# Nanobody mutations at an interface with glucosamine--fructose-6-phosphate aminotransferase

The target is glucosamine--fructose-6-phosphate aminotransferase from Pseudomonadota.

Target sequence: MSEKFPMILLPASVGAWGADAFSSTLKAELERLRSDVLPIAHAVGAGNRLDDSDLGIIVNEVRSDESRIYARVGVFFAEIIDCVTCGGGSGMRDEAYCELSVTIDRATGEAGFVPL

Starting nanobody, numbered sequentially along the chain: DVQLVESGGGLVQPGGSLRLSCAASGDISAFEYTGWYRQAPGKQRELVATIRSNGNIYYADSVKGRFTISRDNAKNTVYLQMNSLRPEDTAVYYCNAENVSSSGRLLNYWGQGTLVTVSS

Predicted complex (target, then binder):
Amino acid sequence: MSEKFPMILLPASVGAWGADAFSSTLKAELERLRSDVLPIAHAVGAGNRLDDSDLGIIVNEVRSDESRIYARVGVFFAEIIDCVTCGGGSGMRDEAYCELSVTIDRATGEAGFVPL
Amino acid sequence: DVQLVESGGGLVQPGGSLRLSCAASGDISAFEYTGWYRQAPGKQRELVATIRSNGNIYYADSVKGRFTISRDNAKNTVYLQMNSLRPEDTAVYYCNAENVSSSGRLLNYWGQGTLVTVSS
Repeated sequence: MSEKFPMILLPASVGAWGADAFSSTLKAELERLRSDVLPIAHAVGAGNRLDDSDLGIIVNEVRSDESRIYARVGVFFAEIIDCVTCGGGSGMRDEAYCELSVTIDRATGEAGFVPL
Repeated sequence: DVQLVESGGGLVQPGGSLRLSCAASGDISAFEYTGWYRQAPGKQRELVATIRSNGNIYYADSVKGRFTISRDNAKNTVYLQMNSLRPEDTAVYYCNAENVSSSGRLLNYWGQGTLVTVSS
């Protein structure tokens, strides 16, 4: 049996659960993961490039049960739209946004991400 | 502590225009996100438009080309110009400003909302 997906941990976020700083901690921890981990490529149009150099996170909703934390987060990033007829490859930069469902195991900090 | 007060909502016919204003009681010019959300009856609140502190502006696909967000930092006011309004734009519109304080706390301010109704 092979595991297809690497385990992603959010130790700072789970450690901050119950504190006033939870949402800002989650925001910061996710911003450091960037597009290597965050499944945001679906929000980029076909043939366009993803630019996560200025990636930002907002925390839209948080809830929990006894074993898990659930968050709905918004991800701001950029899409580079190449102009094939412009003769130079000068891309237009456009702000992009999508939402993710984040699930965090309260005991381990293991996290899952699902595009919404 | 910052308070946000929306105004400019009302009843308008399809194809009409409205300009929403959000007056802040303090300086929000350096806030990381400043923008507008809306919530239609029975639906989740959705992001409409936002200005980031880096100057980048996002519009939801449903409003792109019809709505324009802007701000006047001297007046601590954010605007949403809504043109070519459609019945599906009917919602309560909320102003939001969000930042992270120097101590790492999330500062998140919401107005009480202004109703926009687009109906023939």

Nothing here is measured experimentally; all structures and effects on binding are computed predictions.

## CDR2 and the surface around target Phe76

The first design mutates binder Arg52 to Lys and Tyr58 to Glu. Arg52 hydrogen-bonds to the backbone of target Asp54, touches Phe76 and forms a salt bridge with Glu95, while Tyr58 lies across target Phe76, Glu95, Ala96 and Tyr97. The design ranks far lower than the start. It cannot be placed reliably on the target, so its contacts are unknown.

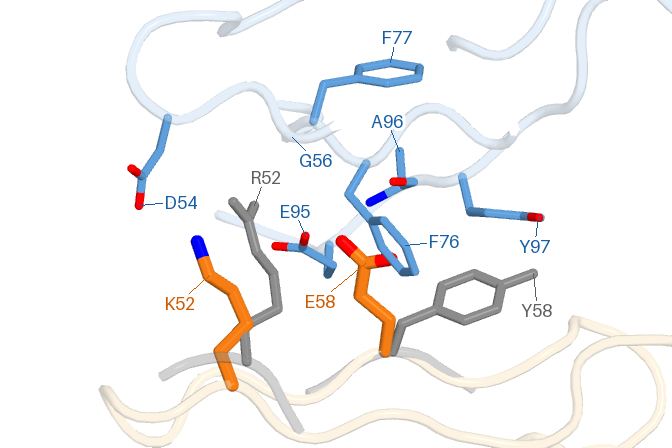
Arg52 to Lys and Tyr58 to Glu, overlaid on the earlier pose, with old side chains in gray, new ones in orange and target residues, including Asp54, Phe76 and Glu95, in blue. These views use one predicted model apiece and draw its polar contacts as dashes; the discussion ignores those that don't recur across predictions.

The next design makes Tyr58 to Glu alone, removing the same ring from target Phe76 and its neighbours. It also scores far below the start and has no reliable placement. This mutation is thus sufficient for the loss, probably because it trades aromatic packing for a negative charge beside target Glu95. The effect of Lys52 remains unknown.

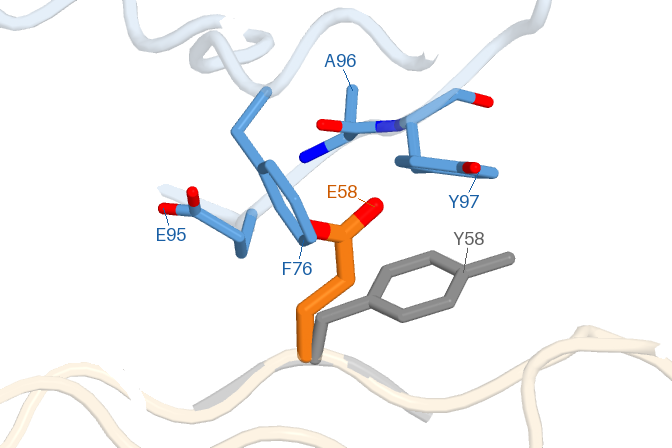
Tyr58 to Glu, overlaid on the earlier pose, with target Phe76, Glu95, Ala96 and Tyr97.

## CDR1 and CDR3 near target Ile58 and Ser24

Binder Tyr33 to Trp is combined with Glu98 to Gln. Tyr33 hydrogen-bonds to the backbone of target Ile57 and rests against Ile58 and Phe76; Glu98 only grazes target Lys27 and Ile58. The pair ranks higher than the start and is carried forward. Trp33 covers target Gly56, Ile58 and Phe76 without the hydrogen bond, while Gln98 meets Ile58 and bonds to the Val59 backbone. Elsewhere, binder Arg52 exchanges its Phe76 contact for a salt bridge with target Asp54, binder Val100 reaches target Ser24, and binder Asn56 loses its hydrogen bond to target Glu95. A neutral amide may suit the nonpolar Ile58 better than a carboxylate, but this design cannot separate the mutations.

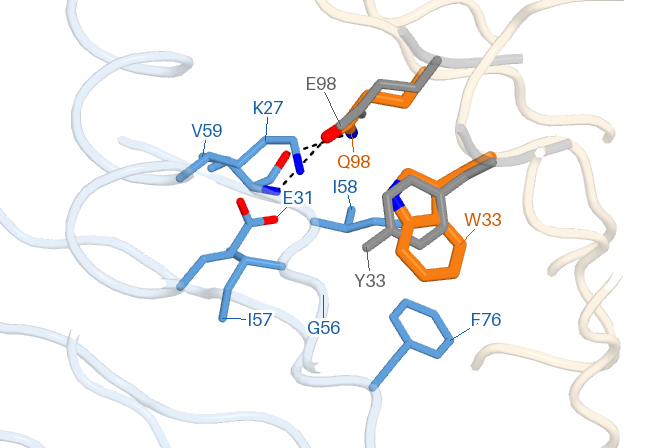
Tyr33 to Trp and Glu98 to Gln, with target Ile57, Ile58, Val59 and Phe76.

Binder Gly104, whose backbone hydrogen-bonds to target Ser24, is mutated to Ala. The design ranks about level with the best design so far and is not kept. The bond persists, as it needs no side chain, although binder Leu106 loses contact with Ser24.

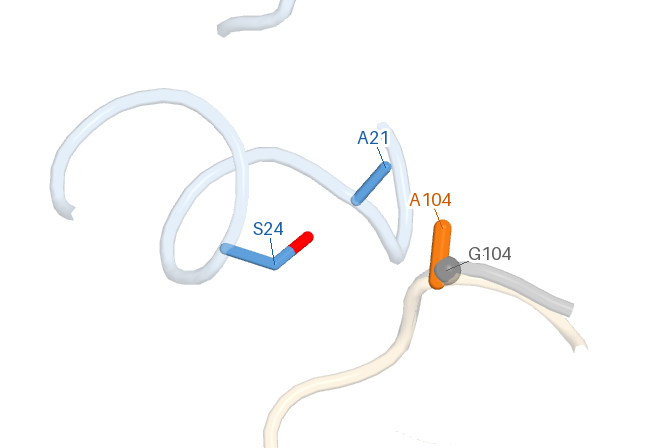
Gly104 to Ala, with target Ala21 and Ser24.

## The loops along the target's strands

Asn56 to Arg alters a CDR2 residue that rests against target Glu95. This design scores above the best design so far and replaces it. Arg56 forms salt bridges with target Asp54 and Glu95 and lies against Arg93 and Glu95. Pairing its long, positive side chain with both acids appears to outweigh the like charge of Arg93.

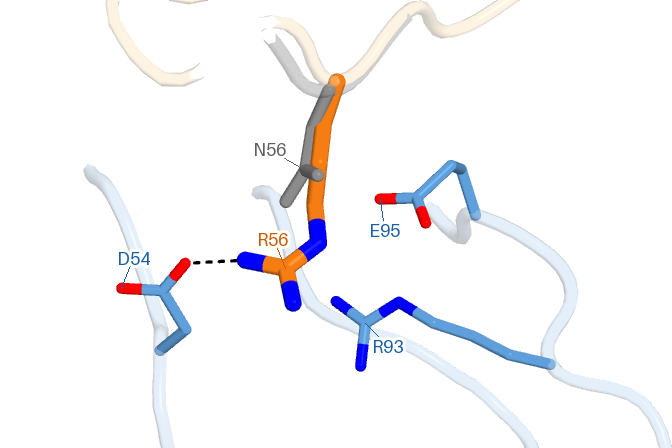
Asn56 to Arg, with target Asp54, Arg93 and Glu95.

Leu107 to Glu changes a CDR3 residue with no lasting target contact. The ranking is essentially unchanged, and Leu stays. Glu107 makes no lasting contact either, which likely explains why the charge is tolerated.

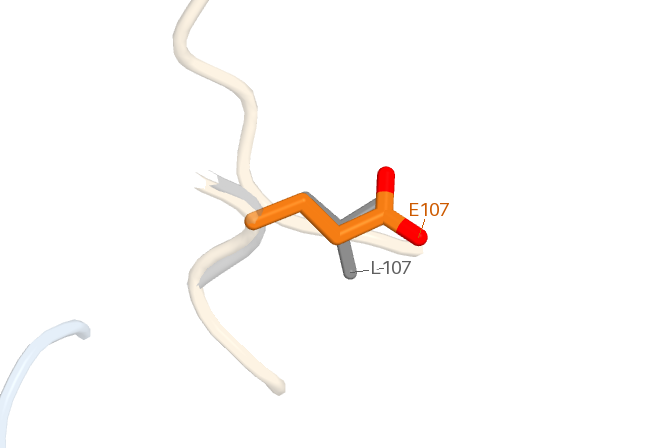
Leu107 to Glu, with no target residue close enough to be drawn.

Trp33 to Tyr restores the starting CDR1 residue where the indole covers target Gly56, Ile58 and Phe76. The design ranks higher and becomes the best design so far. Tyr33 keeps those contacts, touches target Ile57 and again hydrogen-bonds to its backbone. Binder Tyr37 gains a hydrogen bond to target Asn60, and binder Arg52 returns to Phe76, while target Asp54 loses its salt bridge with Arg52 and a hydrogen bond with binder Asn54. Tyr seems to fit better because it offers both a ring and a well-placed hydroxyl. This suggests that Gln98 drove the earlier paired gain, although that mutation is not tested alone.

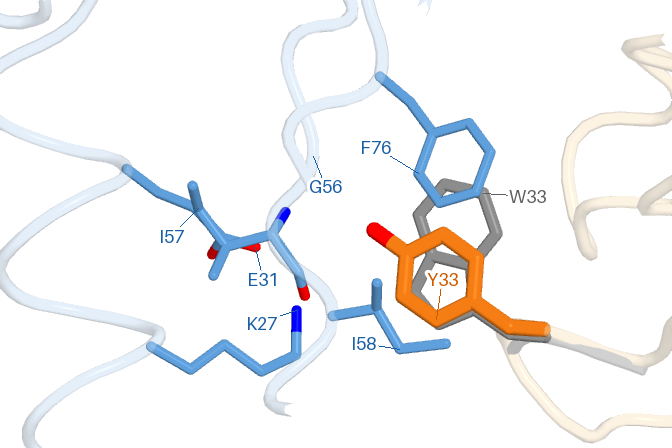
Trp33 to Tyr, with target Gly56, Ile57, Ile58 and Phe76.

## CDR3 beside target Asp20 and Ser24

Binder Arg105, which leans on target Asp20 and forms a salt bridge with it, is mutated to Ser. The design scores about the same as the best design so far, which is retained. Ser105 only brushes target Asp20 and Ser24, so the salt bridge appears to contribute little.

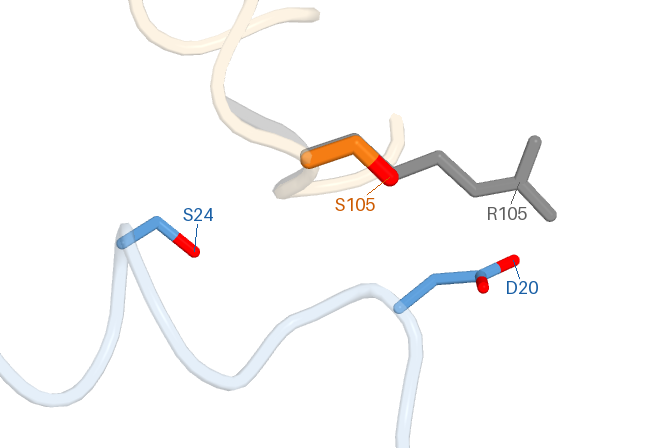
Arg105 to Ser, with target Asp20 and Ser24.

Gly104 to Tyr puts a large ring on the binder residue whose backbone bonds to target Ser24. There is no clear change in rank, and Gly stays. Tyr104 preserves the bond and adds contacts with target Ala21, Ser24 and Thr25, but the extra packing brings no evident benefit.

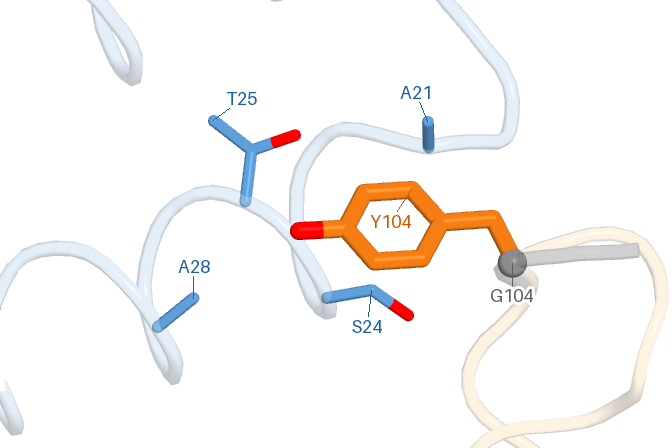
Gly104 to Tyr, with target Ala21, Ser24, Thr25 and Ala28.

Arg105 to Val replaces the binder's partner for target Asp20 with a short, nonpolar residue. It ranks alongside the best design so far and is not adopted. Like Ser, Val makes only glancing contact with target Asp20 and Ser24, again suggesting that the charge pair is dispensable.

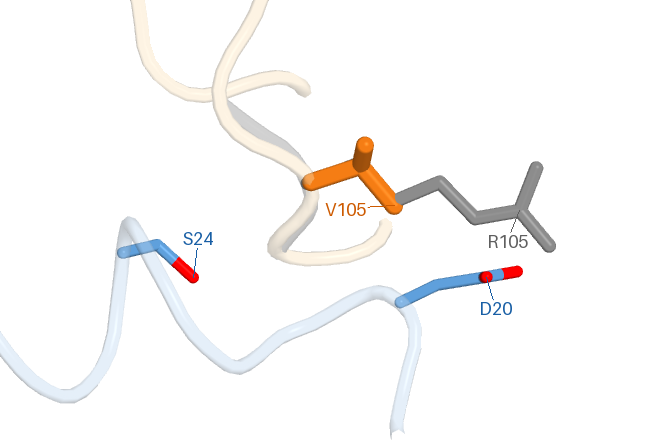
Arg105 to Val, with target Asp20 and Ser24.

## The surface from target Phe76 to Asn60 and its edge

Binder Arg52, which touches target Phe76 and bonds to the Asp54 backbone, is mutated to Tyr. The result scores far below the best design so far. Tyr52 contacts target Phe76 and Glu95 but loses the backbone bond. Binder Tyr33 also parts from target Ile57, and binder Tyr37 from target Asn60. A rigid, neutral ring probably cannot stand in for a flexible, positive donor between target Asp54 and Glu95.

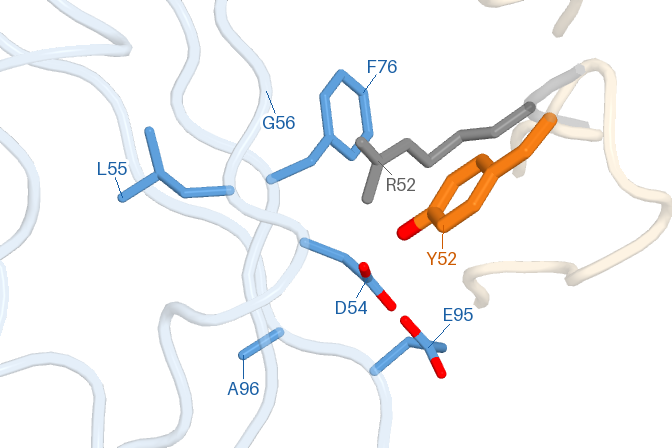
Arg52 to Tyr, with target Asp54, Phe76 and Glu95.

Tyr58 to Asn puts a small amide in place of the binder ring that spans target Phe76, Glu95, Ala96 and Tyr97. This design ranks far lower. Asn58 touches Phe76 and hydrogen-bonds to the Ala96 backbone, and binder Asn108 gains a bond to the backbone of target Val59. However, binder Leu47 leaves target Phe76, and binder Tyr37 loses target Asn60. The new polar contacts apparently cannot replace the ring's broad packing.

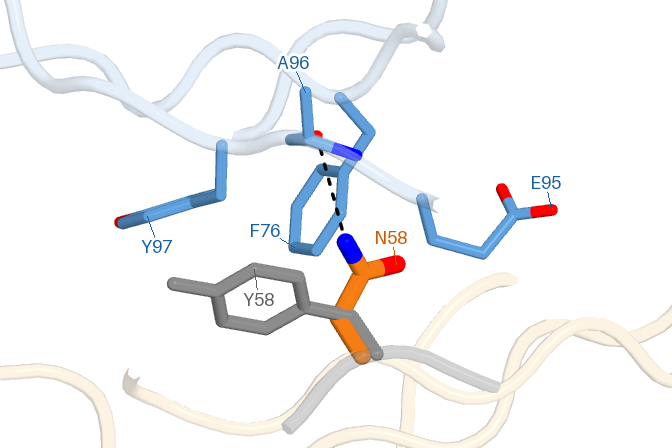
Tyr58 to Asn, with target Phe76, Glu95, Ala96 and Tyr97.

Binder Gln98, which sits against target Ile58 and bonds to the Val59 backbone, is mutated to Arg. The ranking holds roughly steady, and Gln is retained. Arg98 keeps the Ile58 contact and bonds to target Asn60 instead, while binder Tyr33 loses target Ile57 and binder Tyr37 loses Asn60. The new bond may offset those losses, so this polar network seems to allow more than one arrangement.

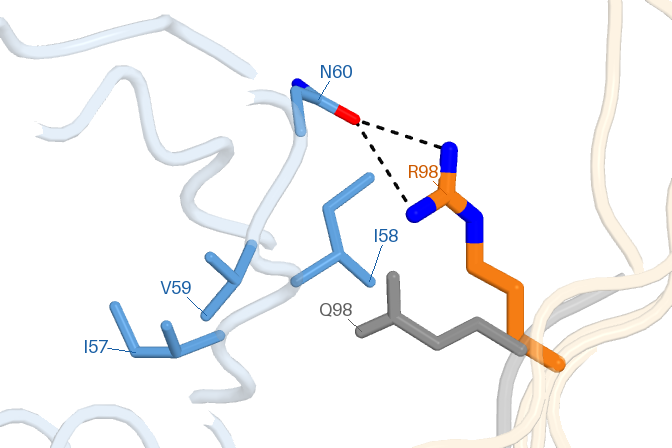
Gln98 to Arg, with target Ile57, Ile58, Val59 and Asn60.

Asn108 to Met changes a CDR3 residue that only skims target Val59 and Asn60. The design falls far below the best design so far. Met108 skims the same residues, and the contacts do not explain the drop.

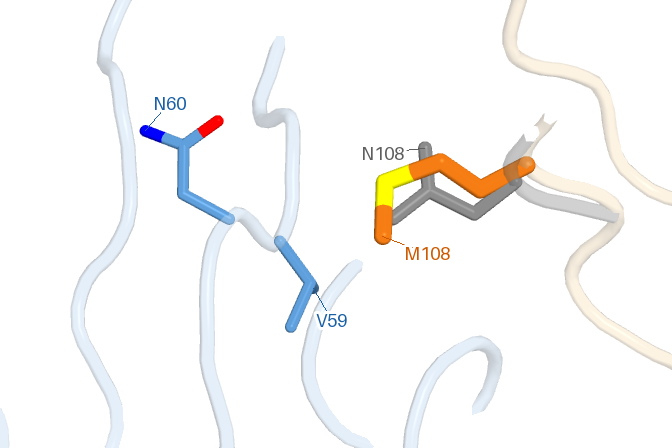
Asn108 to Met, with target Val59 and Asn60.

Asn96 to Trp and Leu106 to Arg are made together in CDR3. Asn96 scarcely reaches target Ile58, whereas Leu106 nestles against target Ser23 and Val59. The pair ranks lower. Trp96 now presses against Ile58, but Arg106 has no stable target contact. Binder Arg52 and Asn54 gain polar contacts with target Asp54, and binder Ser101 meets target Lys27, while Tyr33 loses target Ile57 and Arg52 loses target Phe76. Either the missing Leu packing or the bulk of Trp could be responsible.

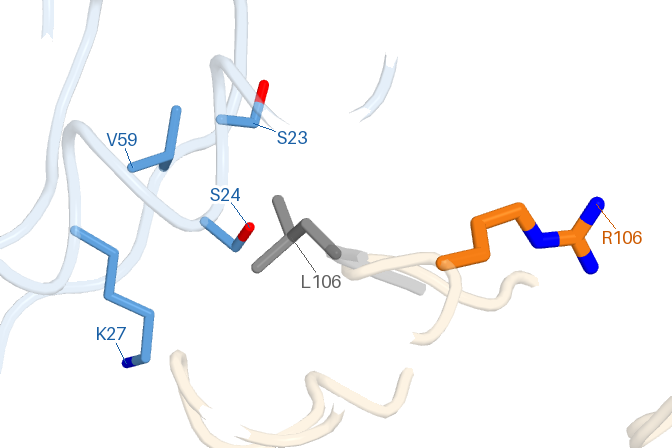
Leu106 to Arg, with target Ser23, Ser24, Lys27 and Val59.

Binder Tyr33 to Asp is paired with Arg105 to His. Tyr33 covers target Gly56, Ile57, Ile58 and Phe76 and bonds to the Ile57 backbone; Arg105 pairs with target Asp20. This combination scores far below the best design so far. Asp33 retains only the Ile58 contact, and His105 touches target Asp20 and Ala21. Since position 105 tolerates Ser and Val, the likelier cause is a short, charged residue replacing the ring on a largely nonpolar surface, though neither mutation is isolated.

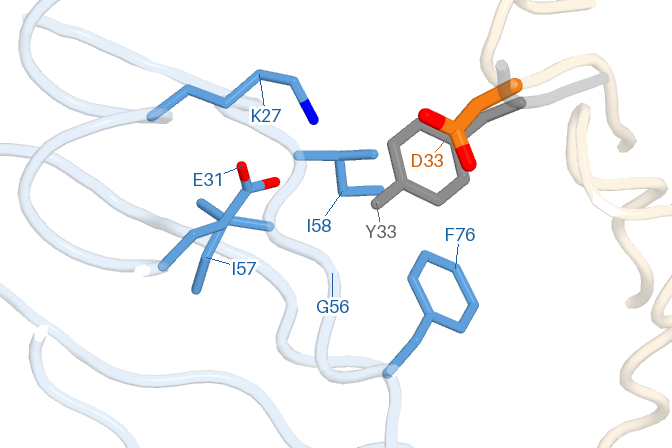
Tyr33 to Asp, with target Gly56, Ile57, Ile58 and Phe76.

Binder Tyr58 to Ile and Arg105 to Thr change the ring over target Phe76 and Glu95 through Tyr97, together with the partner of target Asp20. The design ranks lower. Ile58 of the binder keeps Phe76 and Glu95 but misses Ala96 and Tyr97, and Thr105 only grazes target Asp20 and Ser24. Binder Leu47 and Tyr37 again lose target Phe76 and Asn60, respectively. The drop is smaller than with Glu or Asn at position 58, suggesting that a nonpolar side chain partly replaces the ring, although Thr105 may also contribute.

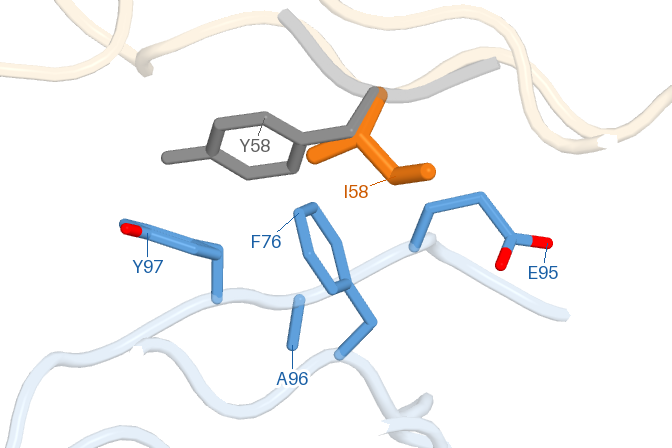
Tyr58 to Ile, with target Phe76, Glu95, Ala96 and Tyr97.

## The interface as a whole

The best design overall carries Asn56 to Arg and Glu98 to Gln, with Tyr33 restored. It ranks far higher than the start, and its interface is predicted with confidence.

Final sequence: DVQLVESGGGLVQPGGSLRLSCAASGDISAFEYTGWYRQAPGKQRELVATIRSNGRIYYADSVKGRFTISRDNAKNTVYLQMNSLRPEDTAVYYCNAQNVSSSGRLLNYWGQGTLVTVSS

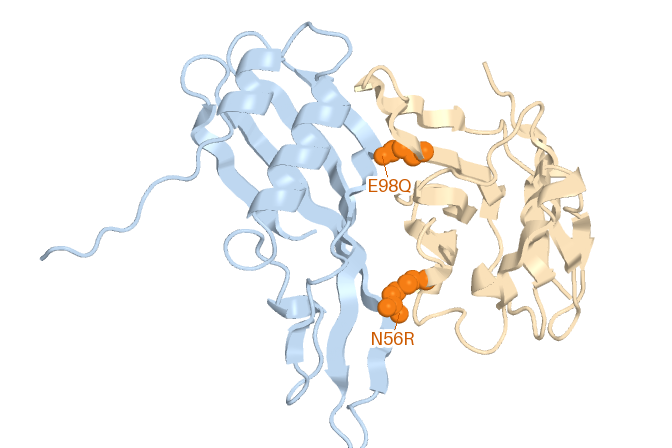
The final complex, with the target in pale blue, the binder in pale orange and the side chains that differ from the start as orange spheres.

The predictions favor tyrosines at binder positions 33 and 58, covering the target surface around Ile58, Phe76 and Tyr97. They also favor arginines at binder positions 52 and 56, near target Asp54 and Glu95. At position 98, Gln or Arg can lie against target Ile58 while forming a hydrogen bond nearby. Binder positions 104, 105 and 107 tolerate the single mutations tried, without gain. The changes to avoid for predicted binding are small polar or acidic residues at 58, Tyr at 52 and Met at 108, and Trp at 33 is less favored than Tyr. Asp at 33, Ile at 58, and Trp96 with Arg106 are also disfavored, though only on the evidence of paired mutations.